# Side chains at a mixed surface: a minibinder for a lasso peptide biosynthesis B2 protein

How does a small helical protein cover a surface that mixes greasy side chains with charged ones? It must bury nonpolar groups without crowding them, while leaving each charge with water or a partner. That is the problem posed by this site on the lasso peptide biosynthesis B2 protein of Microbulbifer elongatus.

The target sequence, which may be one domain of the protein: MTWLRDGQPRGRPQFKIVDIYRFFVSVGYAVLSKRLLHFRKIVSLADKSRKSAPPAGSVSIESLAALVRIFDWLRPFAFKKTDECFLYCWALSRFLGKYGIYPSWVFAVQEQPFAAHCWLQHESYVLTDIPFNLRRMTPILVI

The starting binder, a three-helix design of 76 residues: GKPLAEMSPEERAEYLSAFLERAKRELREQIGRGADPKTIEEGEEAIEWIDEAEDHVRSRVRSPADLEALRAWRAQ

Predicted structure:
């Protein structure tokens, strides 16, 4: 597993007005749905979105990395410092879905000491995390 | 133990079911030892993840897509 953004530039990414609009719509939807819906319903919505999408060709790693970079640049303006991996993954999955991209949403646990974490993944690339500590966790659910 | 990729579907279901029950028990013990309200909320969220995973093991999770994602992740 490799962190998708490893070695990526740190500065402001290039983005269009539509990327800002899609970011805030996706974050708004994710925040609201997390507050109003049970986890099982969110899983159902994520699964339905993936299954409703047209079959995609191969995803360009450069395009995916560029979109994640845009999301991460804008994210601090919307999320509090205490925001969880679940909200981050859900919001990012909604955002990427606006571009027809549906990475795997992996939920994993570690038994001892107990830990739980989720992340977005495309092939061997982890979009949301540096993967070093994730190797110790057991995936229990993939959407 | 045996790698997940080498297990039969039945072996994976048994492995995951046993693992999920142990993880849920450990989490409940940690919460029971005195946790603040935020830690309890985060723990309850993780239990929801575990409960959903158990339902997939019992009823659904054996699809080629699920196996491919797990295999690709574990092979790293």
């Amino acid at each position: 597993m490799t962190w998708l953004r490893d070695g990526q530039p740190r500065g402001r990414p290039q983005f269009k007005i539509v990327d800002i609009y899609r970011f805030f719509v996706s974050v708004g939807y994710a925040v609201l749905s997390k507050r109003l819906l049970h986890f099982r319903k969110i899983v159902s919505l994520a699964d339905k979105s993936r299954k409703s999408a047209p079959p995609a060709g191969s995803v360009s790693i450069e395009s995916l990395a560029a979109l994640v970079r845009i999301f991460d640049w804008l994210r601090p303006f919307a999320f509090k410092k205490t925001d969880e991996c679940f909200l981050y993954c859900w919001a990012l999955s909604r955002f990427l879905g606006k571009y027809g991209i549906y990475p795997s949403w992996v939920f994993a646990v570690q038994e001892q000491p107990f830990a739980a974490h989720c992340w977005l993944q495309h092939e061997s690339y982890v979009l949301t995390d540096i993967p070093f500590n994730l190797r110790r966790m057991t995936p229990i659910l993939v959407i | 133990g045996k790698p997940l990729a080498e297990m039969s579907p039945e072996e994976r279901a048994e492995y995951l079911s046993a693992f999920l029950e142990r993880a849920k028990r450990e989490l409940r013990e940690q919460i029971g030892r005195g946790a603040d309200p935020k830690t309890i909320e985060e723990g309850e969220e993780a239990i929801e993840w575990i409960d959903e995973a158990e339902d997939h093991v019992r009823s659904r999770v054996r699809s080629p897509a699920d196996l491919e994602a797990l295999r690709a992740w574990r092979a790293q």

The site includes the target's aromatic F39, F86, F107 and F114, aliphatic V109, I140 and L141, and charged R40 and E111. All structures and binding effects here are computed, and none is measured. Each round begins from the best design so far and is judged against it.

## Round 1: A23N, E45R and E48Y

In the binder's first helix, A23 rests on target F114. In its second, E45 lies near the like charge of target E84, and E48 contacts target F39. The predicted effect of A23N, E45R and E48Y together is a large reduction in binding.

The variant has no reliable modelled placement. Reversing the charge near E84 looks sensible on paper, but its effect cannot be separated from those of the other changes.

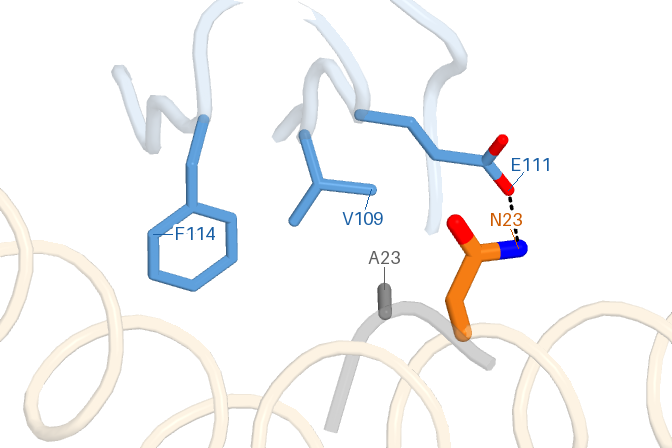
A23N beside target V109, E111 and F114, with the old side chain gray, the new one orange and target residues blue. Here and below, any dashes link polar atoms that lie close in one sampled model; only those that persist from model to model count as bonds in the text.

## Round 2: F19Y

Binder F19, in the first helix, lies against target V109, E111, T138 and I140. If F19Y adds a hydroxyl to its ring, the predicted verdict is impaired binding.

Tyrosine forms a hydrogen bond to T138 and keeps the other contacts except I140. The new bond may not repay the cost of taking a hydroxyl out of water and fitting it here.

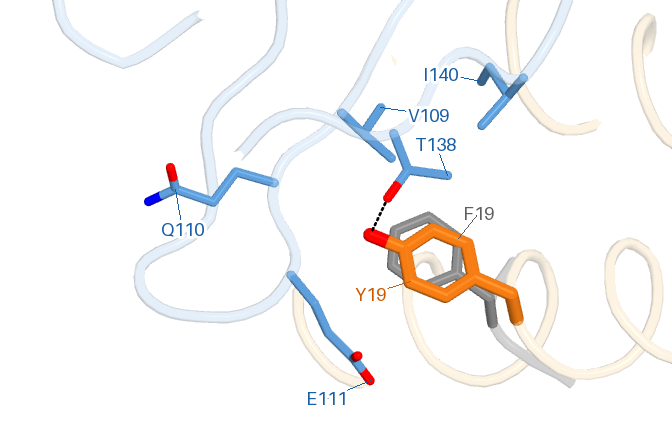
F19Y with target V109, E111, T138 and I140.

## Round 3: Q30F

Binder Q30, also in the first helix, only grazes target F114. In the modelled complex, Q30F greatly reduces affinity.

No dependable arrangement emerges. Pairing two aromatic rings requires space and a suitable angle, which this position may lack.

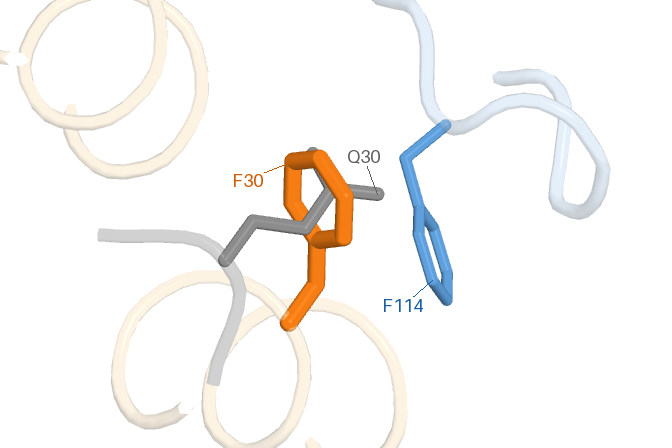
Q30F near target F114.

## Round 4: E52D

Binder E52, in the second helix, lies against target F39 and L141 and forms a salt bridge with R40. The E52D variant is predicted to bind far less tightly than the best design so far.

Its position on the target is uncertain. Aspartate keeps the charge but is one methylene shorter, so reach probably matters: glutamate can cover nonpolar neighbors and still meet the arginine.

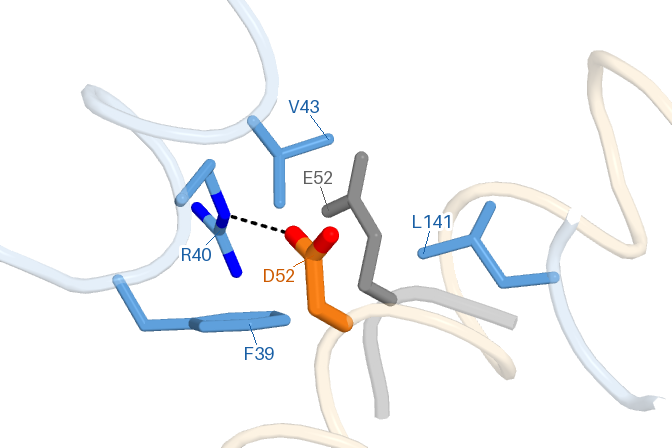
E52D with target F39, R40, V43 and L141.

## Round 5: A53V, A69Q and R74Q

Binder A53, in the second helix, touches target I140. In the third, A69 touches target V142, and R74 brushes M137, T138 and P139. Should A53V, A69Q and R74Q be made, predicted recognition deteriorates sharply.

The complex cannot be modelled with confidence. Enlarging either alanine could crowd the interface, but no single change can be blamed.

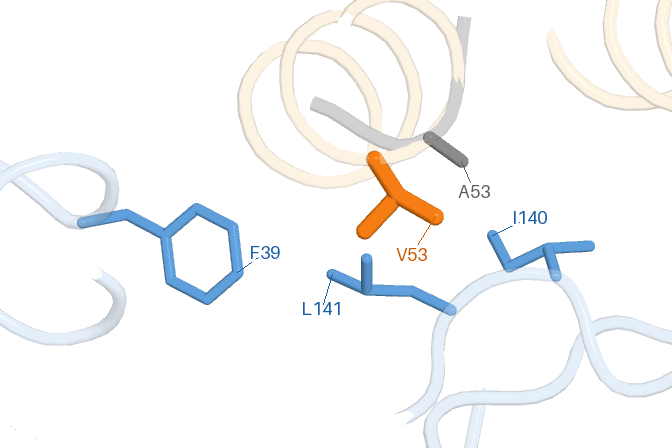
A53V, laid onto the earlier design's pose, with target F39, I140 and L141.

## Round 6: I47V, E48D and W49Y

In the binder's second helix, I47 has no lasting target contact and E48 touches target F39. W49 nestles among target F39, F86, F107, A116, H117 and C118. In the calculations, the variant with I47V, E48D and W49Y binds far less favorably.

No trustworthy binding geometry results. Each change looks conservative, yet all shrink side chains along one short stretch, which could loosen its packing.

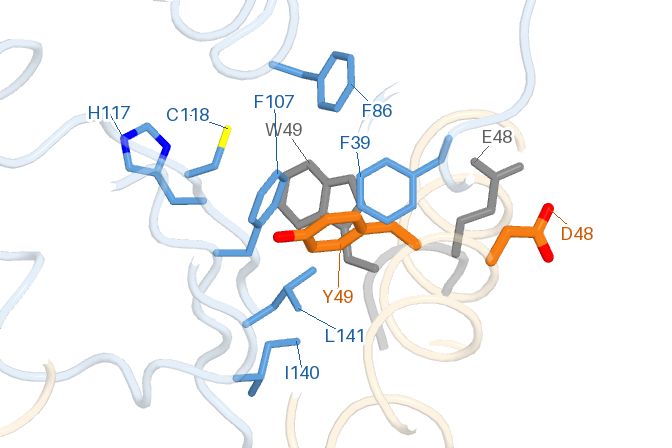
W49Y and E48D, laid onto the earlier design's pose, with target F39, F86, F107 and I140.

## Round 7: R74I

Binder R74 makes only glancing contact with target M137, T138 and P139. The computed effect of R74I alone is a large reduction in binding.

The variant's placement is unresolved, and such faint contacts do not explain the loss. Isoleucine is branched at its beta carbon and may suit the third helix less well.

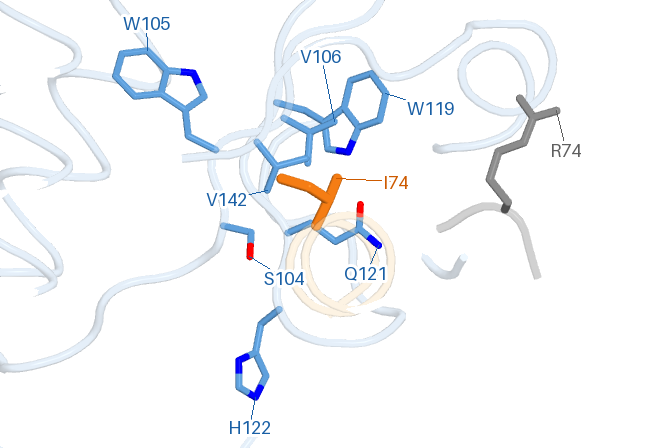
R74I, laid onto the earlier design's pose, with target W105, W119, Q121 and V142.

## Round 8: L16V

Binder L16, in the first helix, just reaches target P139. If L16V is introduced, the predicted verdict is severe impairment.

There is no credible model of the complex. The light contact hardly accounts for this, so leucine may instead support the binder's own helical packing.

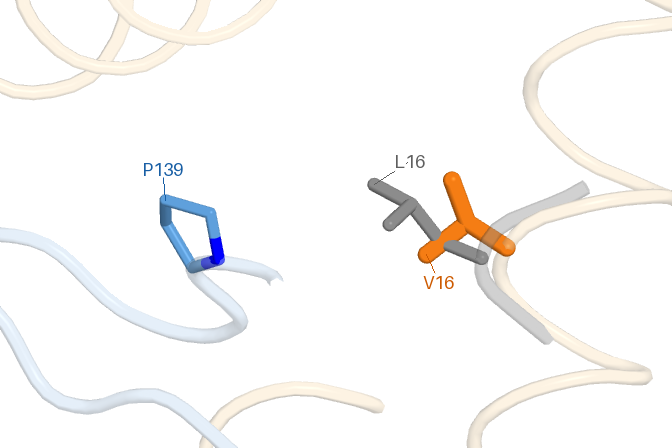
L16V near target P139.

## Round 9: W49M

Binder W49 sets its indole against the target's aromatic cluster of F39, F86 and F107. For the modelled complex, W49M is a strongly affinity-reducing change.

The binder finds no convincing position. Methionine is nonpolar, but its flexible chain probably cannot replace a broad, rigid ring system.

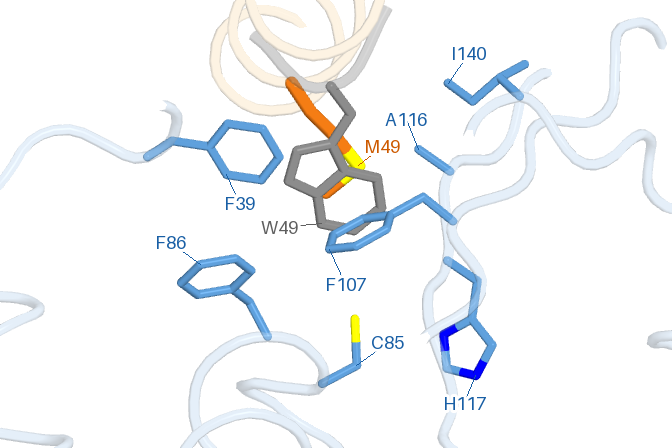
W49M with target F39, F86, F107 and H117.

## Round 10: W49Y

W49Y now comes alone, replacing the binder's indole beside target F39, F86 and F107 with a phenol. This variant is expected to bind much less tightly than the best design so far.

Again the geometry is uncertain. An aromatic ring is apparently not enough, and this change by itself could account for the result of round 6.

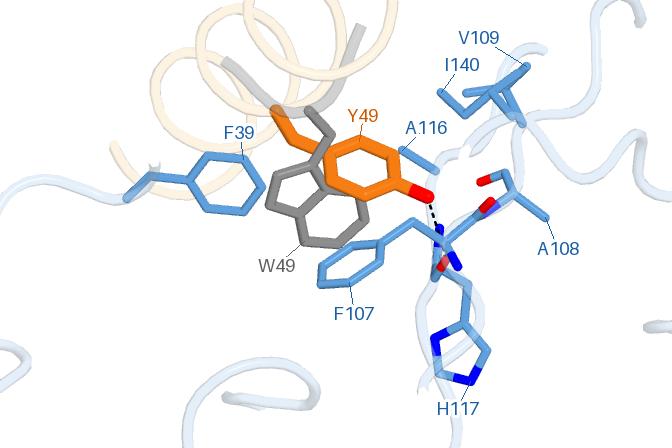
W49Y with target F39, F107, A116 and H117.

## Round 11: L16S

L16S puts a small polar group where the binder's leucine skims target P139. Should it be made, predicted recognition deteriorates.

The drop is milder than with valine, though the placement is again unreliable. Both replacements are shorter than leucine and less favorable in helices, which may explain the losses but not their order.

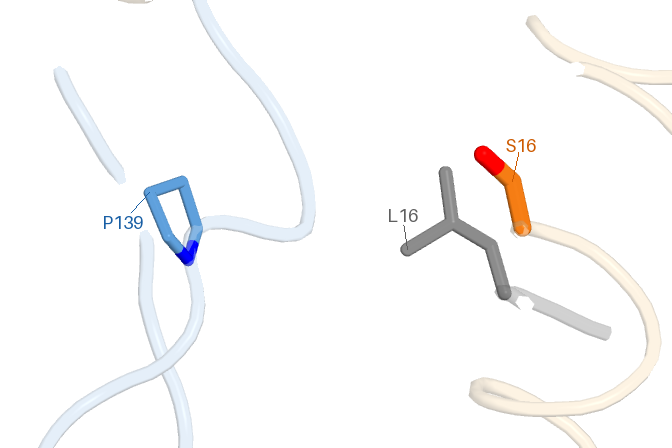
L16S near target P139.

## Round 12: A23V

Binder A23 presents only a methyl group to target F114. In the modelled complex, A23V binds less favorably than the best design so far.

Valine keeps F114 and also reaches target V109 and E111. Elsewhere, binder E52 gains target V43, while binder F19 loses E111. The extra bulk seems to shift the fit, so added contacts need not help.

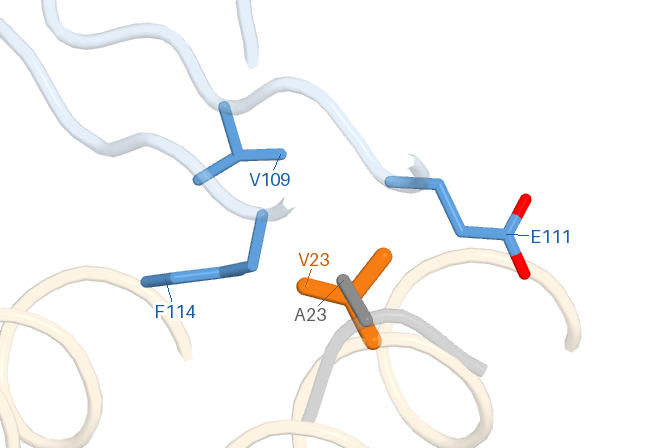
A23V with target V109, E111 and F114.

## Round 13: L70M

Binder L70, in the third helix, lies against target P139 and V142. The predicted effect of L70M on binding is an improvement, and the variant becomes the best design so far.

Methionine makes no persistent target contact, so new packing on the target does not explain the gain. Its flexibility may let the helices settle more comfortably.

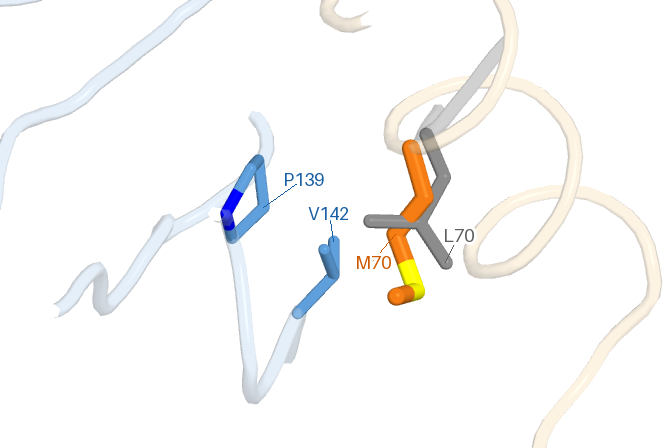
L70M with target P139 and V142.

## Round 14: L4M, V61R and A72I

Binder L4 and V61 sit in loops and A72 in the third helix, all without regular target contact. If L4M, V61R and A72I join L70M, the predicted verdict is improvement, and all three are carried forward.

The new residues also stay off the target. Any benefit is presumably indirect, through the binder's own structure, and cannot be assigned to one change.

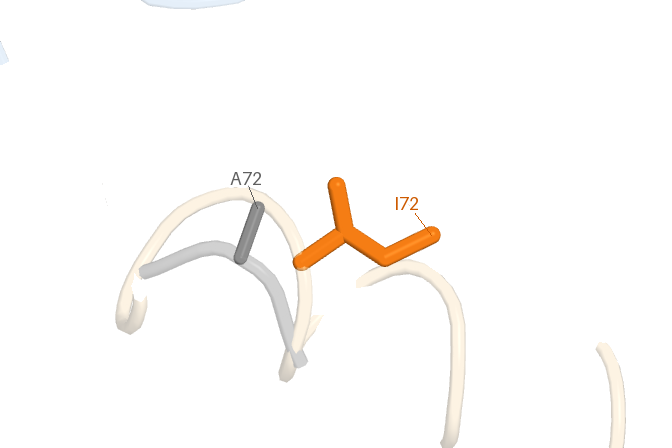
A72I, with no target residue close enough to be drawn.

## Round 15: W49S

W49S trades the binder's largest side chain, seated against target F39, F86 and F107, for a small polar one. In the computed complex, this change greatly reduces affinity.

No placement can be trusted. Serine would probably leave the aromatic cluster largely uncovered.

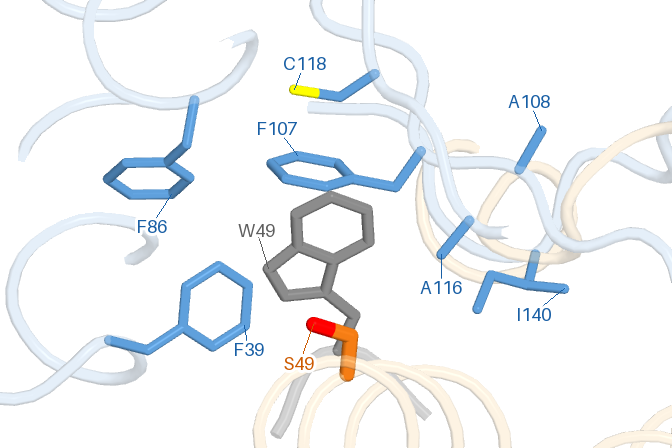
W49S, laid onto the earlier design's pose, with target F39, F86, F107 and C118.

## Round 16: Y15F, W49F and H56N

Binder Y15, in the first helix, has no sustained target contact. In the second, W49 meets the aromatic cluster and H56 touches target L141. The variant with Y15F, W49F and H56N is predicted to bind far less tightly than the best design so far.

Its bound arrangement is undetermined. The result fits the other replacements of W49, although the accompanying changes may contribute.

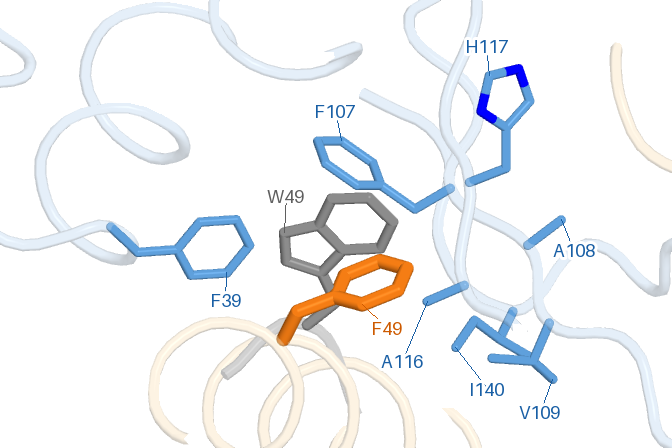
W49F with target F39, F107, A116 and H117.

## Round 17: F19L

Binder F19 still holds its ring against target V109, E111, T138 and I140. Should F19L be made, predicted recognition improves, and the change is kept.

Leucine retains V109, E111 and T138, and binder A23 gains target V109. Binder R22, E26 and A46 lose packing against target E111, Q112 and F114, respectively, though R22 keeps its salt bridge. Both leucine and tyrosine give up I140, so that loss cannot explain their opposite outcomes. A smaller, wholly nonpolar side chain may simply seat the helix better.

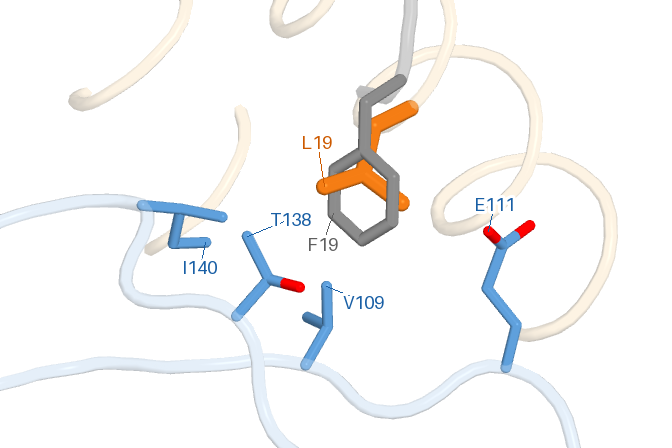
F19L with target V109, E111, T138 and I140.

## What this target wants from a binder

The best design overall carries L4M, F19L, V61R, L70M and A72I. It is predicted to bind far better than the start, and its interface is modelled with confidence.

Its sequence: GKPMAEMSPEERAEYLSALLERAKRELREQIGRGADPKTIEEGEEAIEWIDEAEDHVRSRRRSPADLEAMRIWRAQ

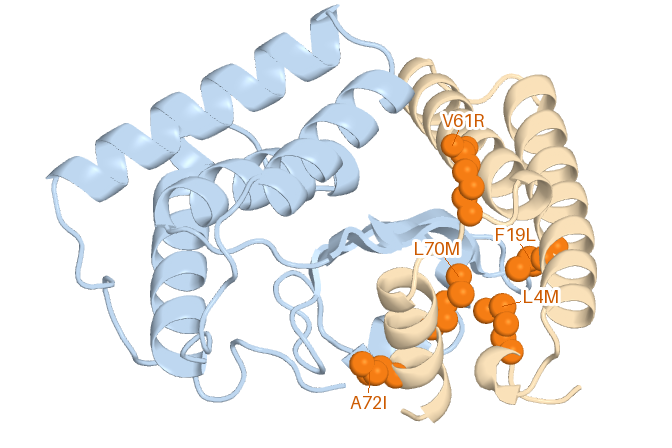
The final complex, with the target pale blue, the binder pale orange and side chains that differ from the start as orange spheres.

The predictions favor tryptophan at binder position 49, against target F39, F86 and F107, and glutamate at 52, long enough to cover F39 and L141 while pairing with R40. In the first helix, they favor leucine at 19 against target V109 and T138, and alanine at 23 beside V109 and F114.

Around these, binder L20 and A53 cover target I140, L27 meets F114, H56 meets L141 and W73 meets P139. Binder R22, E45 and D55 form salt bridges with target E111, K34 and R40, respectively, although none of these supporting residues is varied alone. Off the interface, the predictions favor M70 and the combination of M4, R61 and I72.

They disfavor shrinking W49, E52 or L16, enlarging A23, and placing tyrosine at 19, phenylalanine at 30 or isoleucine at 74. In these models, a side chain's fit appears to matter more than the contacts it adds.